# Substitutions in a nanobody against the ribonucleotide reductase alpha chain of *Bradyrhizobium*

The target is the alpha chain of ribonucleoside-diphosphate reductase from *Bradyrhizobium*; the sequence shown may be only one domain of it. The enzyme family converts ribonucleotides into the deoxyribonucleotides needed for DNA.

Target sequence: MTRQRLPNKRLSIAFSFECEGFRYRATASRFADGRLAEIFLDTDKLDTPLQQNAETAAVLVSLLLQHGVDVGTIRHSIRGPIAIAIDLAEAP

The binder is a nanobody, numbered sequentially along the chain shown rather than by an antibody scheme.

Starting binder sequence: QVQLAETGGGLVQPGGARTLSCAASESIARLPLMGWYRQAPGKPRELVAEITSKGMTFYGDSLKGRFTISRDNAANTVNLQMNNLAPEDTALYYCNAYRREDGNYKQYWGQGTQVTVSS

The site joins a strand (target Ala14 to Cys19) to helical residues, among them target Arg75, His76, Ile84, Asp87, Leu88 and Glu90. Target Phe15, Phe17, Ile84 and Leu88 offer oily surface; target Arg75, Arg79, Asp87 and Glu90 add charge around it. In the starting model, CDR3 runs along the strand, while CDR1 and CDR2 cover the helical side.

All structures and effects described here are computed from modelled interfaces; none is measured by experiment. Each round compares new substitutions with the reference, the best design so far.

## 1. Leu33Met

Leu33, in CDR1, lies against target Ile84 and Asp87. The substitution exchanges it for methionine, which is also oily but longer and more flexible. The modelled interface deteriorates, and the starting design remains the reference. Met33 keeps both contacts and adds target Leu88, so the contacts do not explain the loss; the cost of holding a flexible chain in place is one possibility.

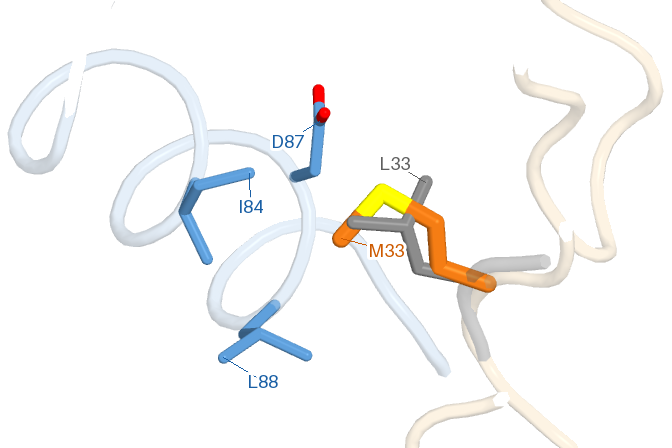
Binder Leu33Met, with the old side chain in gray, the new one in orange and target Ile84, Asp87 and Leu88 in blue. These views use one predicted model apiece and draw its polar contacts as dashes; the text follows the consensus of the predictions, so the two can differ.

## 2. Pro32Val and Tyr98Arg

Pro32, in CDR1, touches target Leu88 and Ala91. Tyr98, in CDR3, rests on target Ile84 and Leu88, and its side chain hydrogen-bonds to the backbone of target Glu18. Valine and arginine replace them. Together they are predicted to be strongly deleterious, and the reference stands. The model gives no reliable placement for either new residue. Arginine may suit the oily surface under Tyr98 poorly, though the pair leaves the blame unassigned.

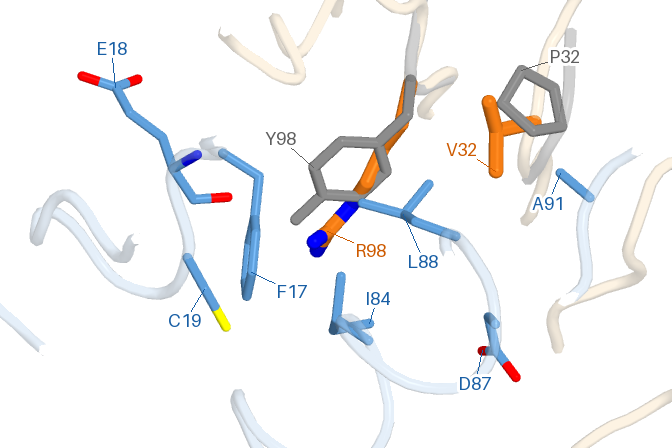
Binder Pro32Val and Tyr98Arg laid onto the earlier design's pose, near target Glu18, Ile84, Leu88 and Ala91.

## 3. Tyr59Asn and Tyr98Ile

Tyr59, in CDR2, hydrogen-bonds through its backbone to target Arg79. It becomes asparagine, while Tyr98, with the contacts described above, becomes isoleucine. The pair is predicted to diminish binding severely, so neither change is kept. No dependable pose emerges. Isoleucine is oily enough for target Ile84 and Leu88 but has no hydroxyl to replace tyrosine's hydrogen bond, which may contribute to the loss.

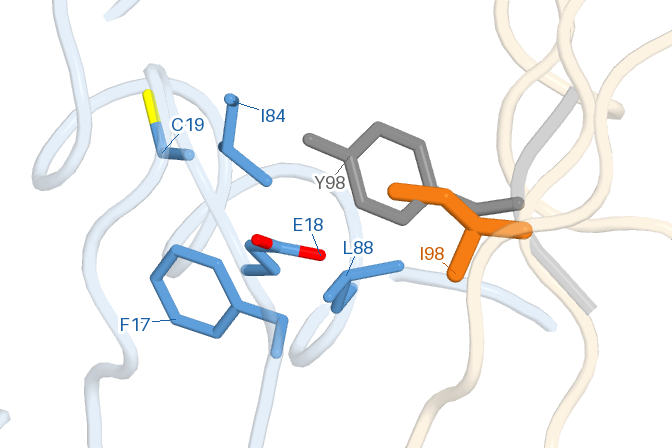
Binder Tyr98Ile, with target Phe17, Glu18, Ile84 and Leu88.

## 4. Pro32Phe and Tyr98Gly

Here Pro32, beside target Leu88 and Ala91, gives way to the much larger phenylalanine, and Tyr98 to glycine, which has no side chain. The modelled interface deteriorates greatly and the reference is unchanged. Contacts cannot be read with confidence. Glycine can supply neither the ring nor the hydroxyl of Tyr98, a likely part of the problem; the effect of Phe32 cannot be separated from it.

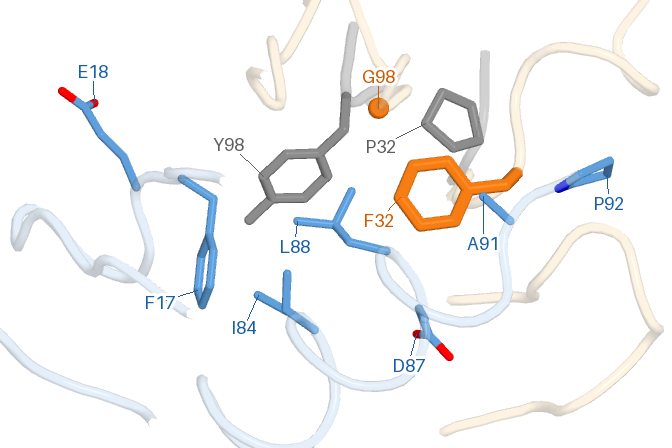
Binder Pro32Phe and Tyr98Gly, with target Glu18, Ile84, Leu88 and Ala91.

## 5. Leu33Gly and Tyr105Glu

Leu33 still sits against target Ile84 and Asp87. Tyr105, in CDR3, covers target Phe15, Phe17 and Leu88, and its backbone pairs with that of target Ser16. Glycine and glutamate take their places. This variant is predicted to bind far more weakly and is dropped. Its binding pose is uncertain. One substitution removes an oily side chain and the other sets a negative charge among oily residues, so either could plausibly do harm.

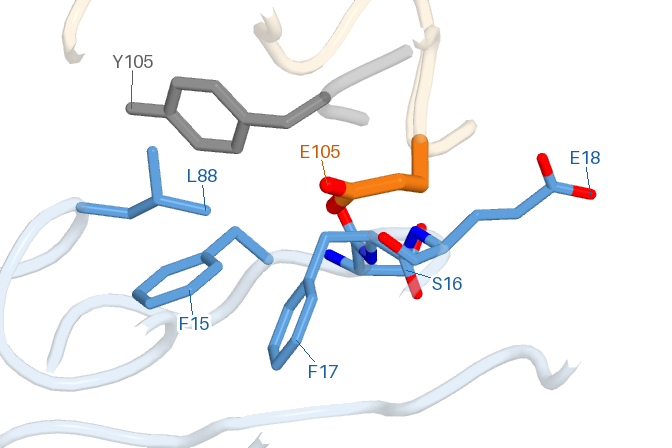
Binder Tyr105Glu laid onto the earlier design's pose, near target Phe15, Ser16, Phe17 and Leu88.

## 6. Leu33Ile

Leu33 is replaced alone once more, now by isoleucine, an oily residue of the same size but branched closer to the backbone. The substitution is predicted to boost binding, and the Ile33 design becomes the reference. Ile33 touches target Ile84, Asp87 and Leu88, while Tyr98 gives up its contact with Leu88. Since Met33 reached the same three residues, the benefit probably lies in the shape or stiffness of the side chain, not in which residues it meets.

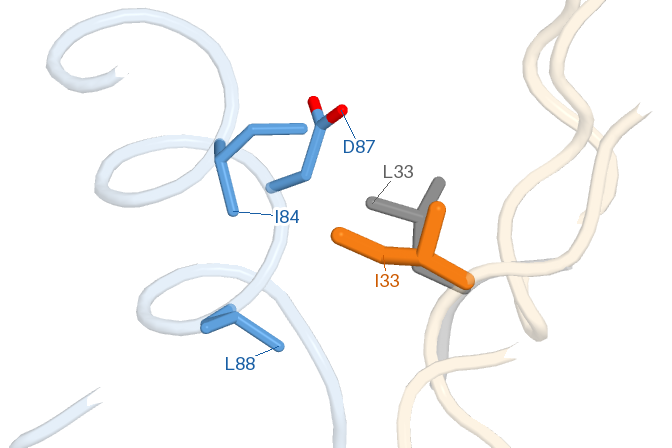
Binder Leu33Ile, with target Ile84, Asp87 and Leu88.

## 7. Glu50Val, Phe58Leu and Tyr105His

Glu50, in CDR2, forms a salt bridge with target Arg75, although target Asp87, of like charge, is close by. Phe58 lies over target Arg75 and His76, and Tyr105 over target Phe15, Phe17 and Leu88. They become valine, leucine and histidine. The triple change is predicted to be highly deleterious; the Ile33 design stays in place. The model does not settle on a trustworthy arrangement. Valine cannot pair with Arg75's charge, one probable cost among three that remain entangled.

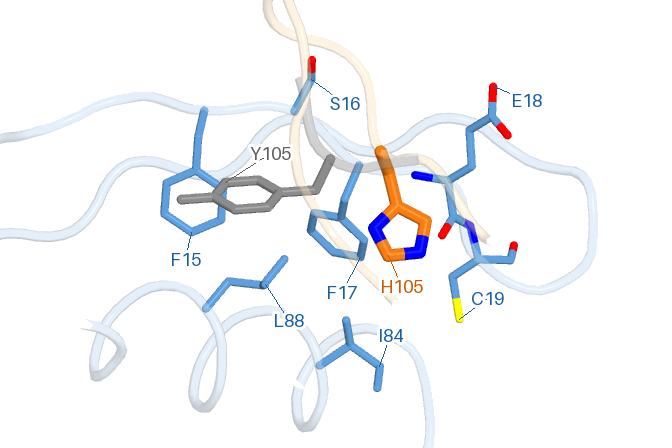
Binder Tyr105His laid onto the earlier design's pose, near target Phe15, Ser16, Phe17 and Leu88.

## 8. Glu50Tyr and Tyr59Leu

Glu50, the partner of target Arg75, becomes tyrosine. Tyr59, which in this reference only grazes target Arg79, becomes leucine. The pair is predicted to bind more weakly, and the reference holds. Tyr50 hydrogen-bonds to target Arg75 and Asp87 and reaches Ile84, but Leu59 has no steady contact and Phe58 loses target His76. Perhaps the new hydrogen bonds do not make up for the lost salt bridge.

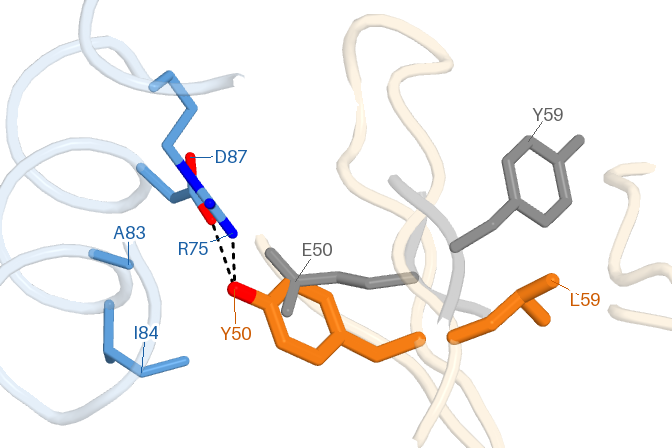
Binder Glu50Tyr and Tyr59Leu, with target Arg75, Ala83, Ile84 and Asp87.

## 9. Tyr59Glu, Tyr98Phe and Gln107Ser

Tyr59 remains at the margin near target Arg79. Tyr98 touches target Ile84 and hydrogen-bonds to the backbone of Glu18, and Gln107, in CDR3, skims target Glu18, Cys19 and Glu20. Glutamate, phenylalanine and serine replace them. A large deterioration of the modelled interface follows, and nothing is carried forward. The new contacts are unresolved. Phe98 keeps an aromatic ring but lacks the hydroxyl, so losing the bond to Glu18 may matter; the other two changes prevent a firm conclusion.

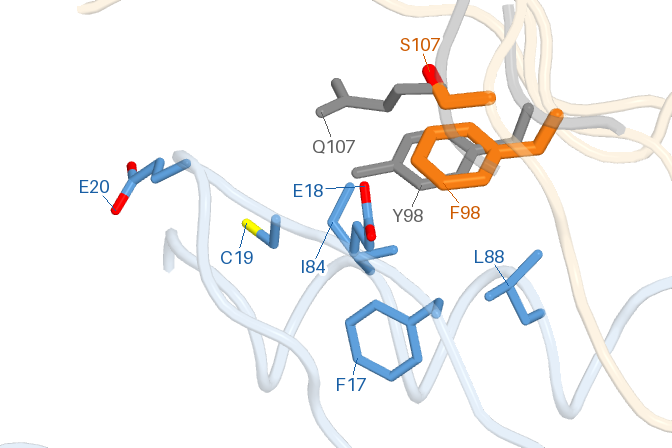
Binder Tyr98Phe and Gln107Ser, with target Phe17, Glu18, Cys19 and Ile84.

## 10. Ile33Leu, Glu50Leu and Phe58Ile

This round returns Ile33, which meets target Ile84, Asp87 and Leu88, to leucine. It also replaces Glu50, bound to target Arg75, with leucine, and Phe58, lying over target Arg75 and His76, with isoleucine. Binding is predicted to be much weaker, and the reference survives. Leu33 retains its contacts, but Leu50 makes only marginal ones and Ile58 loses His76. New contacts from Ser53 to target Pro92 and from Tyr98 to Leu88 do not compensate. Loss of the charge pair is a likely contributor.

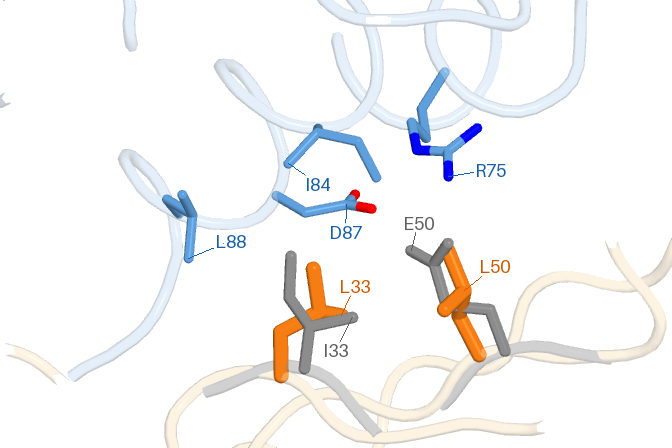
Binder Ile33Leu and Glu50Leu, with target Arg75, Ile84, Asp87 and Leu88.

## 11. Phe58Tyr and Gly103Lys

Phe58, over target Arg75 and His76, gains a hydroxyl as tyrosine. Gly103, in CDR3, whose backbone pairs with that of target Ser16, becomes lysine. Together they are predicted to be beneficial, and both enter the new reference. Tyr58 keeps the contacts of Phe58, and Lys103 keeps the backbone pairing, while Tyr105 loses target Phe17. These contacts do not account for the gain, nor show which substitution brings it.

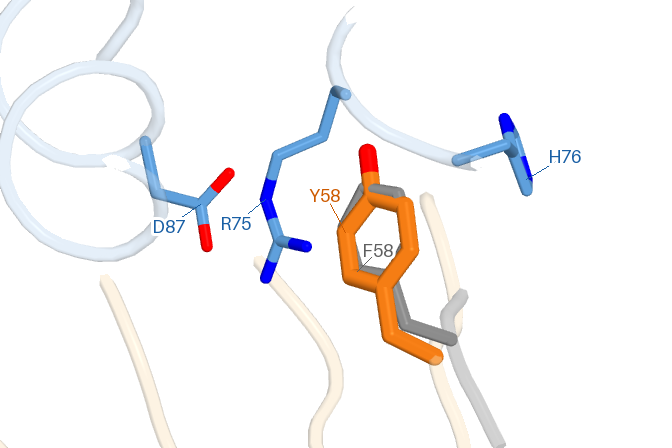
Binder Phe58Tyr, with target Arg75, His76 and Asp87.

## 12. Ser53Arg, Asn104Thr and Gln107Leu

Ser53, in CDR2, just meets target Pro92; Asn104, in CDR3, hydrogen-bonds to target Ser16; Gln107 brushes target Glu18 and Cys19. They become arginine, threonine and leucine. The modelled interface improves, and all three are carried forward. The side chain of Arg53 hydrogen-bonds to the backbone of Pro92, Thr104 keeps the bond to Ser16, and Leu107 stays peripheral. Lys54 shifts from target Pro92 to Ala91. The longer, polar Arg53 may help, but the round does not isolate it.

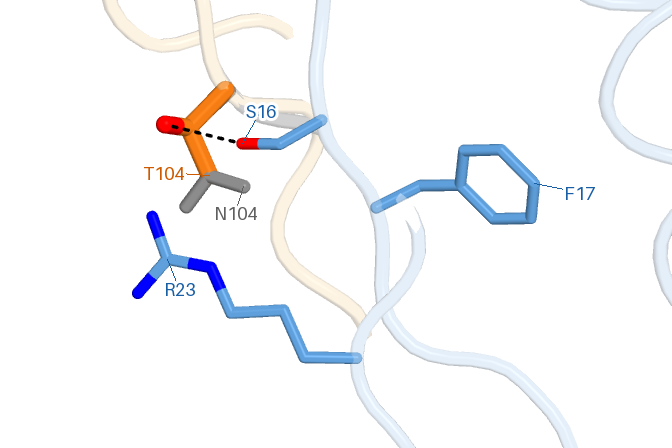
Binder Asn104Thr, with target Ser16, Phe17 and Arg23.

## 13. Ile33Leu and Tyr98Lys

Ile33 again reverts to leucine, away from a residue that touches target Ile84, Asp87 and Leu88. Tyr98, now against target Phe17 and Ile84 and still bonded to the backbone of Glu18, becomes lysine. The pair is predicted to diminish binding sharply; the reference is retained. The model offers no secure pose. Lysine is polar enough to hydrogen-bond but has no aromatic ring to cover the oily surface, a reasonable though unproven cause.

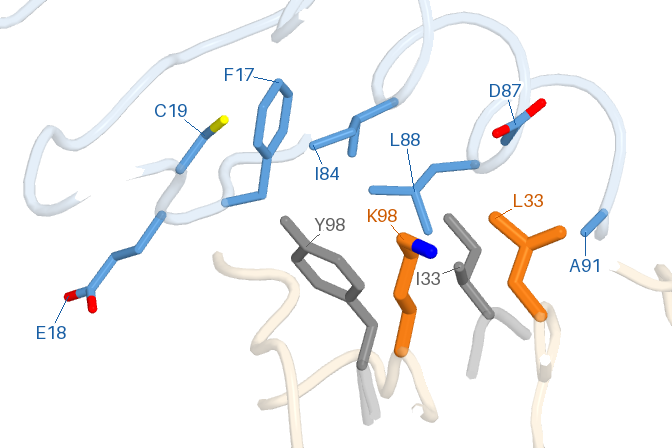
Binder Ile33Leu and Tyr98Lys, with target Phe17, Glu18, Ile84 and Leu88.

## 14. Arg53Ser and Lys103Asp

Arg53, bonded to the backbone of target Pro92, returns to serine. Lys103, paired through its backbone with target Ser16, becomes aspartate. The combination is predicted to be neutral, and the existing reference is kept. Ser53 only skirts Pro92, whereas Asp103 keeps the backbone pairing and adds a salt bridge with target Arg25. Thr104 now touches Ser16 without hydrogen-bonding to it, and Lys54 moves back from Ala91 to Pro92. Gains and losses may simply offset one another.

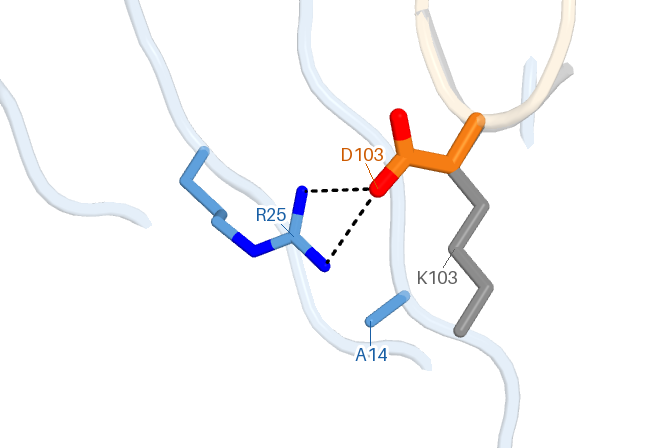
Binder Lys103Asp, with target Ala14 and Arg25.

## 15. Tyr98Asn

Tyr98, which holds target Phe17, Ile84 and the backbone of Glu18, is this time replaced alone, by asparagine. The substitution is predicted to be deleterious, and Tyr98 stays. Asn98 makes only slight contact with target Phe17 and Leu88, and the bond to Glu18 disappears, although Tyr105 regains Phe17. Asparagine is polar but small and not aromatic, so it probably cannot fill tyrosine's double role.

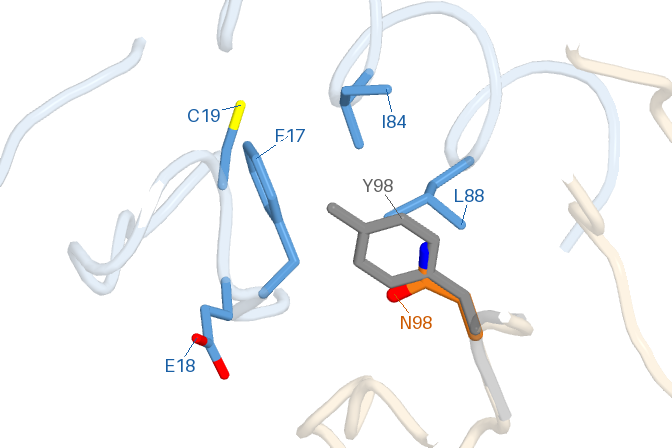
Binder Tyr98Asn, with target Phe17, Glu18, Ile84 and Leu88.

## 16. Lys54Phe, Thr104His and Leu107His

Lys54, in CDR2, hydrogen-bonds through its side chain to the backbone of target Glu90 and lies against Ala91. Thr104 bonds to target Ser16, and Leu107 sits at the edge near Glu18. Phenylalanine and two histidines replace them. The modelled interface deteriorates heavily, leaving the reference as it was. No new contact can be assigned confidently. Phe54 cannot form lysine's side-chain hydrogen bond, which may be one source of the loss.

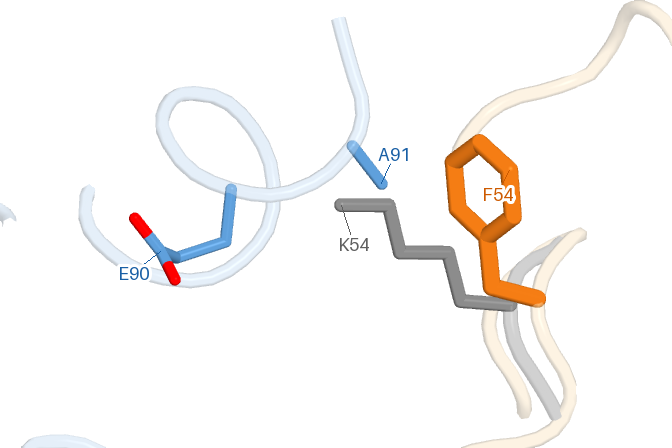
Binder Lys54Phe laid onto the earlier design's pose, near target Glu90 and Ala91.

## The final design

The best design is therefore the reference from round 12. It carries Leu33Ile, Ser53Arg, Phe58Tyr, Gly103Lys, Asn104Thr and Gln107Leu, and is predicted to bind far more tightly than the starting nanobody.

Final binder sequence: QVQLAETGGGLVQPGGARTLSCAASESIARLPIMGWYRQAPGKPRELVAEITRKGMTYYGDSLKGRFTISRDNAANTVNLQMNNLAPEDTALYYCNAYRREDKTYKLYWGQGTQVTVSS

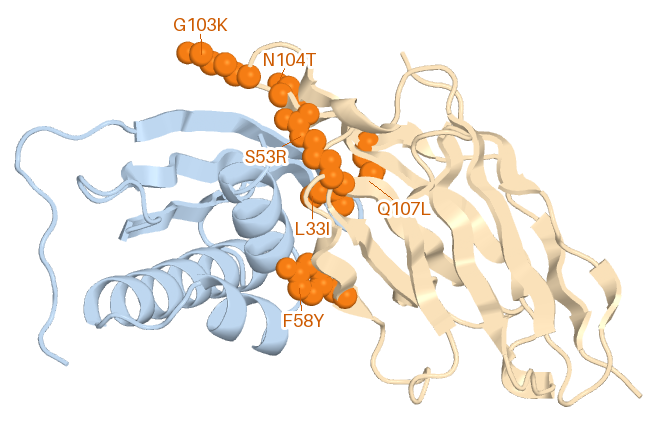
The whole final complex, with the target in pale blue, the binder in pale orange and the side chains that differ from the start as orange spheres.

## What this target wants from a binder

The predictions favor tyrosine at position 98, where an aromatic ring meets target Phe17 and Ile84 and a hydroxyl serves the backbone of Glu18. Asparagine alone weakens the modelled interface, and every other replacement tried there, always in company, accompanies a large loss. Position 33 favors compact, branched, oily isoleucine over leucine or methionine against target Ile84, Asp87 and Leu88.

Other preferences are less certain because substitutions came together. Glu50 appears worth keeping for its salt bridge with target Arg75, and Tyr105 for its cover over target Phe15 and Leu88; a charge there is a poor prospect. An aromatic residue at 58 seems to suit target Arg75 and His76. Lys54, and a hydrogen-bonding residue at 104, look sensible opposite the backbone of Glu90 and Ser16 respectively. Pro32 was never changed alone, so its importance remains open.

Arg53 and Lys103 belong to the best design, yet serine and aspartate together do about as well, so neither looks essential. Overall, the predictions favor oily and aromatic side chains over the target's oily center, with charged and polar ones kept for its rim and exposed backbone. They advise against stripping side chains from the center or placing charge there.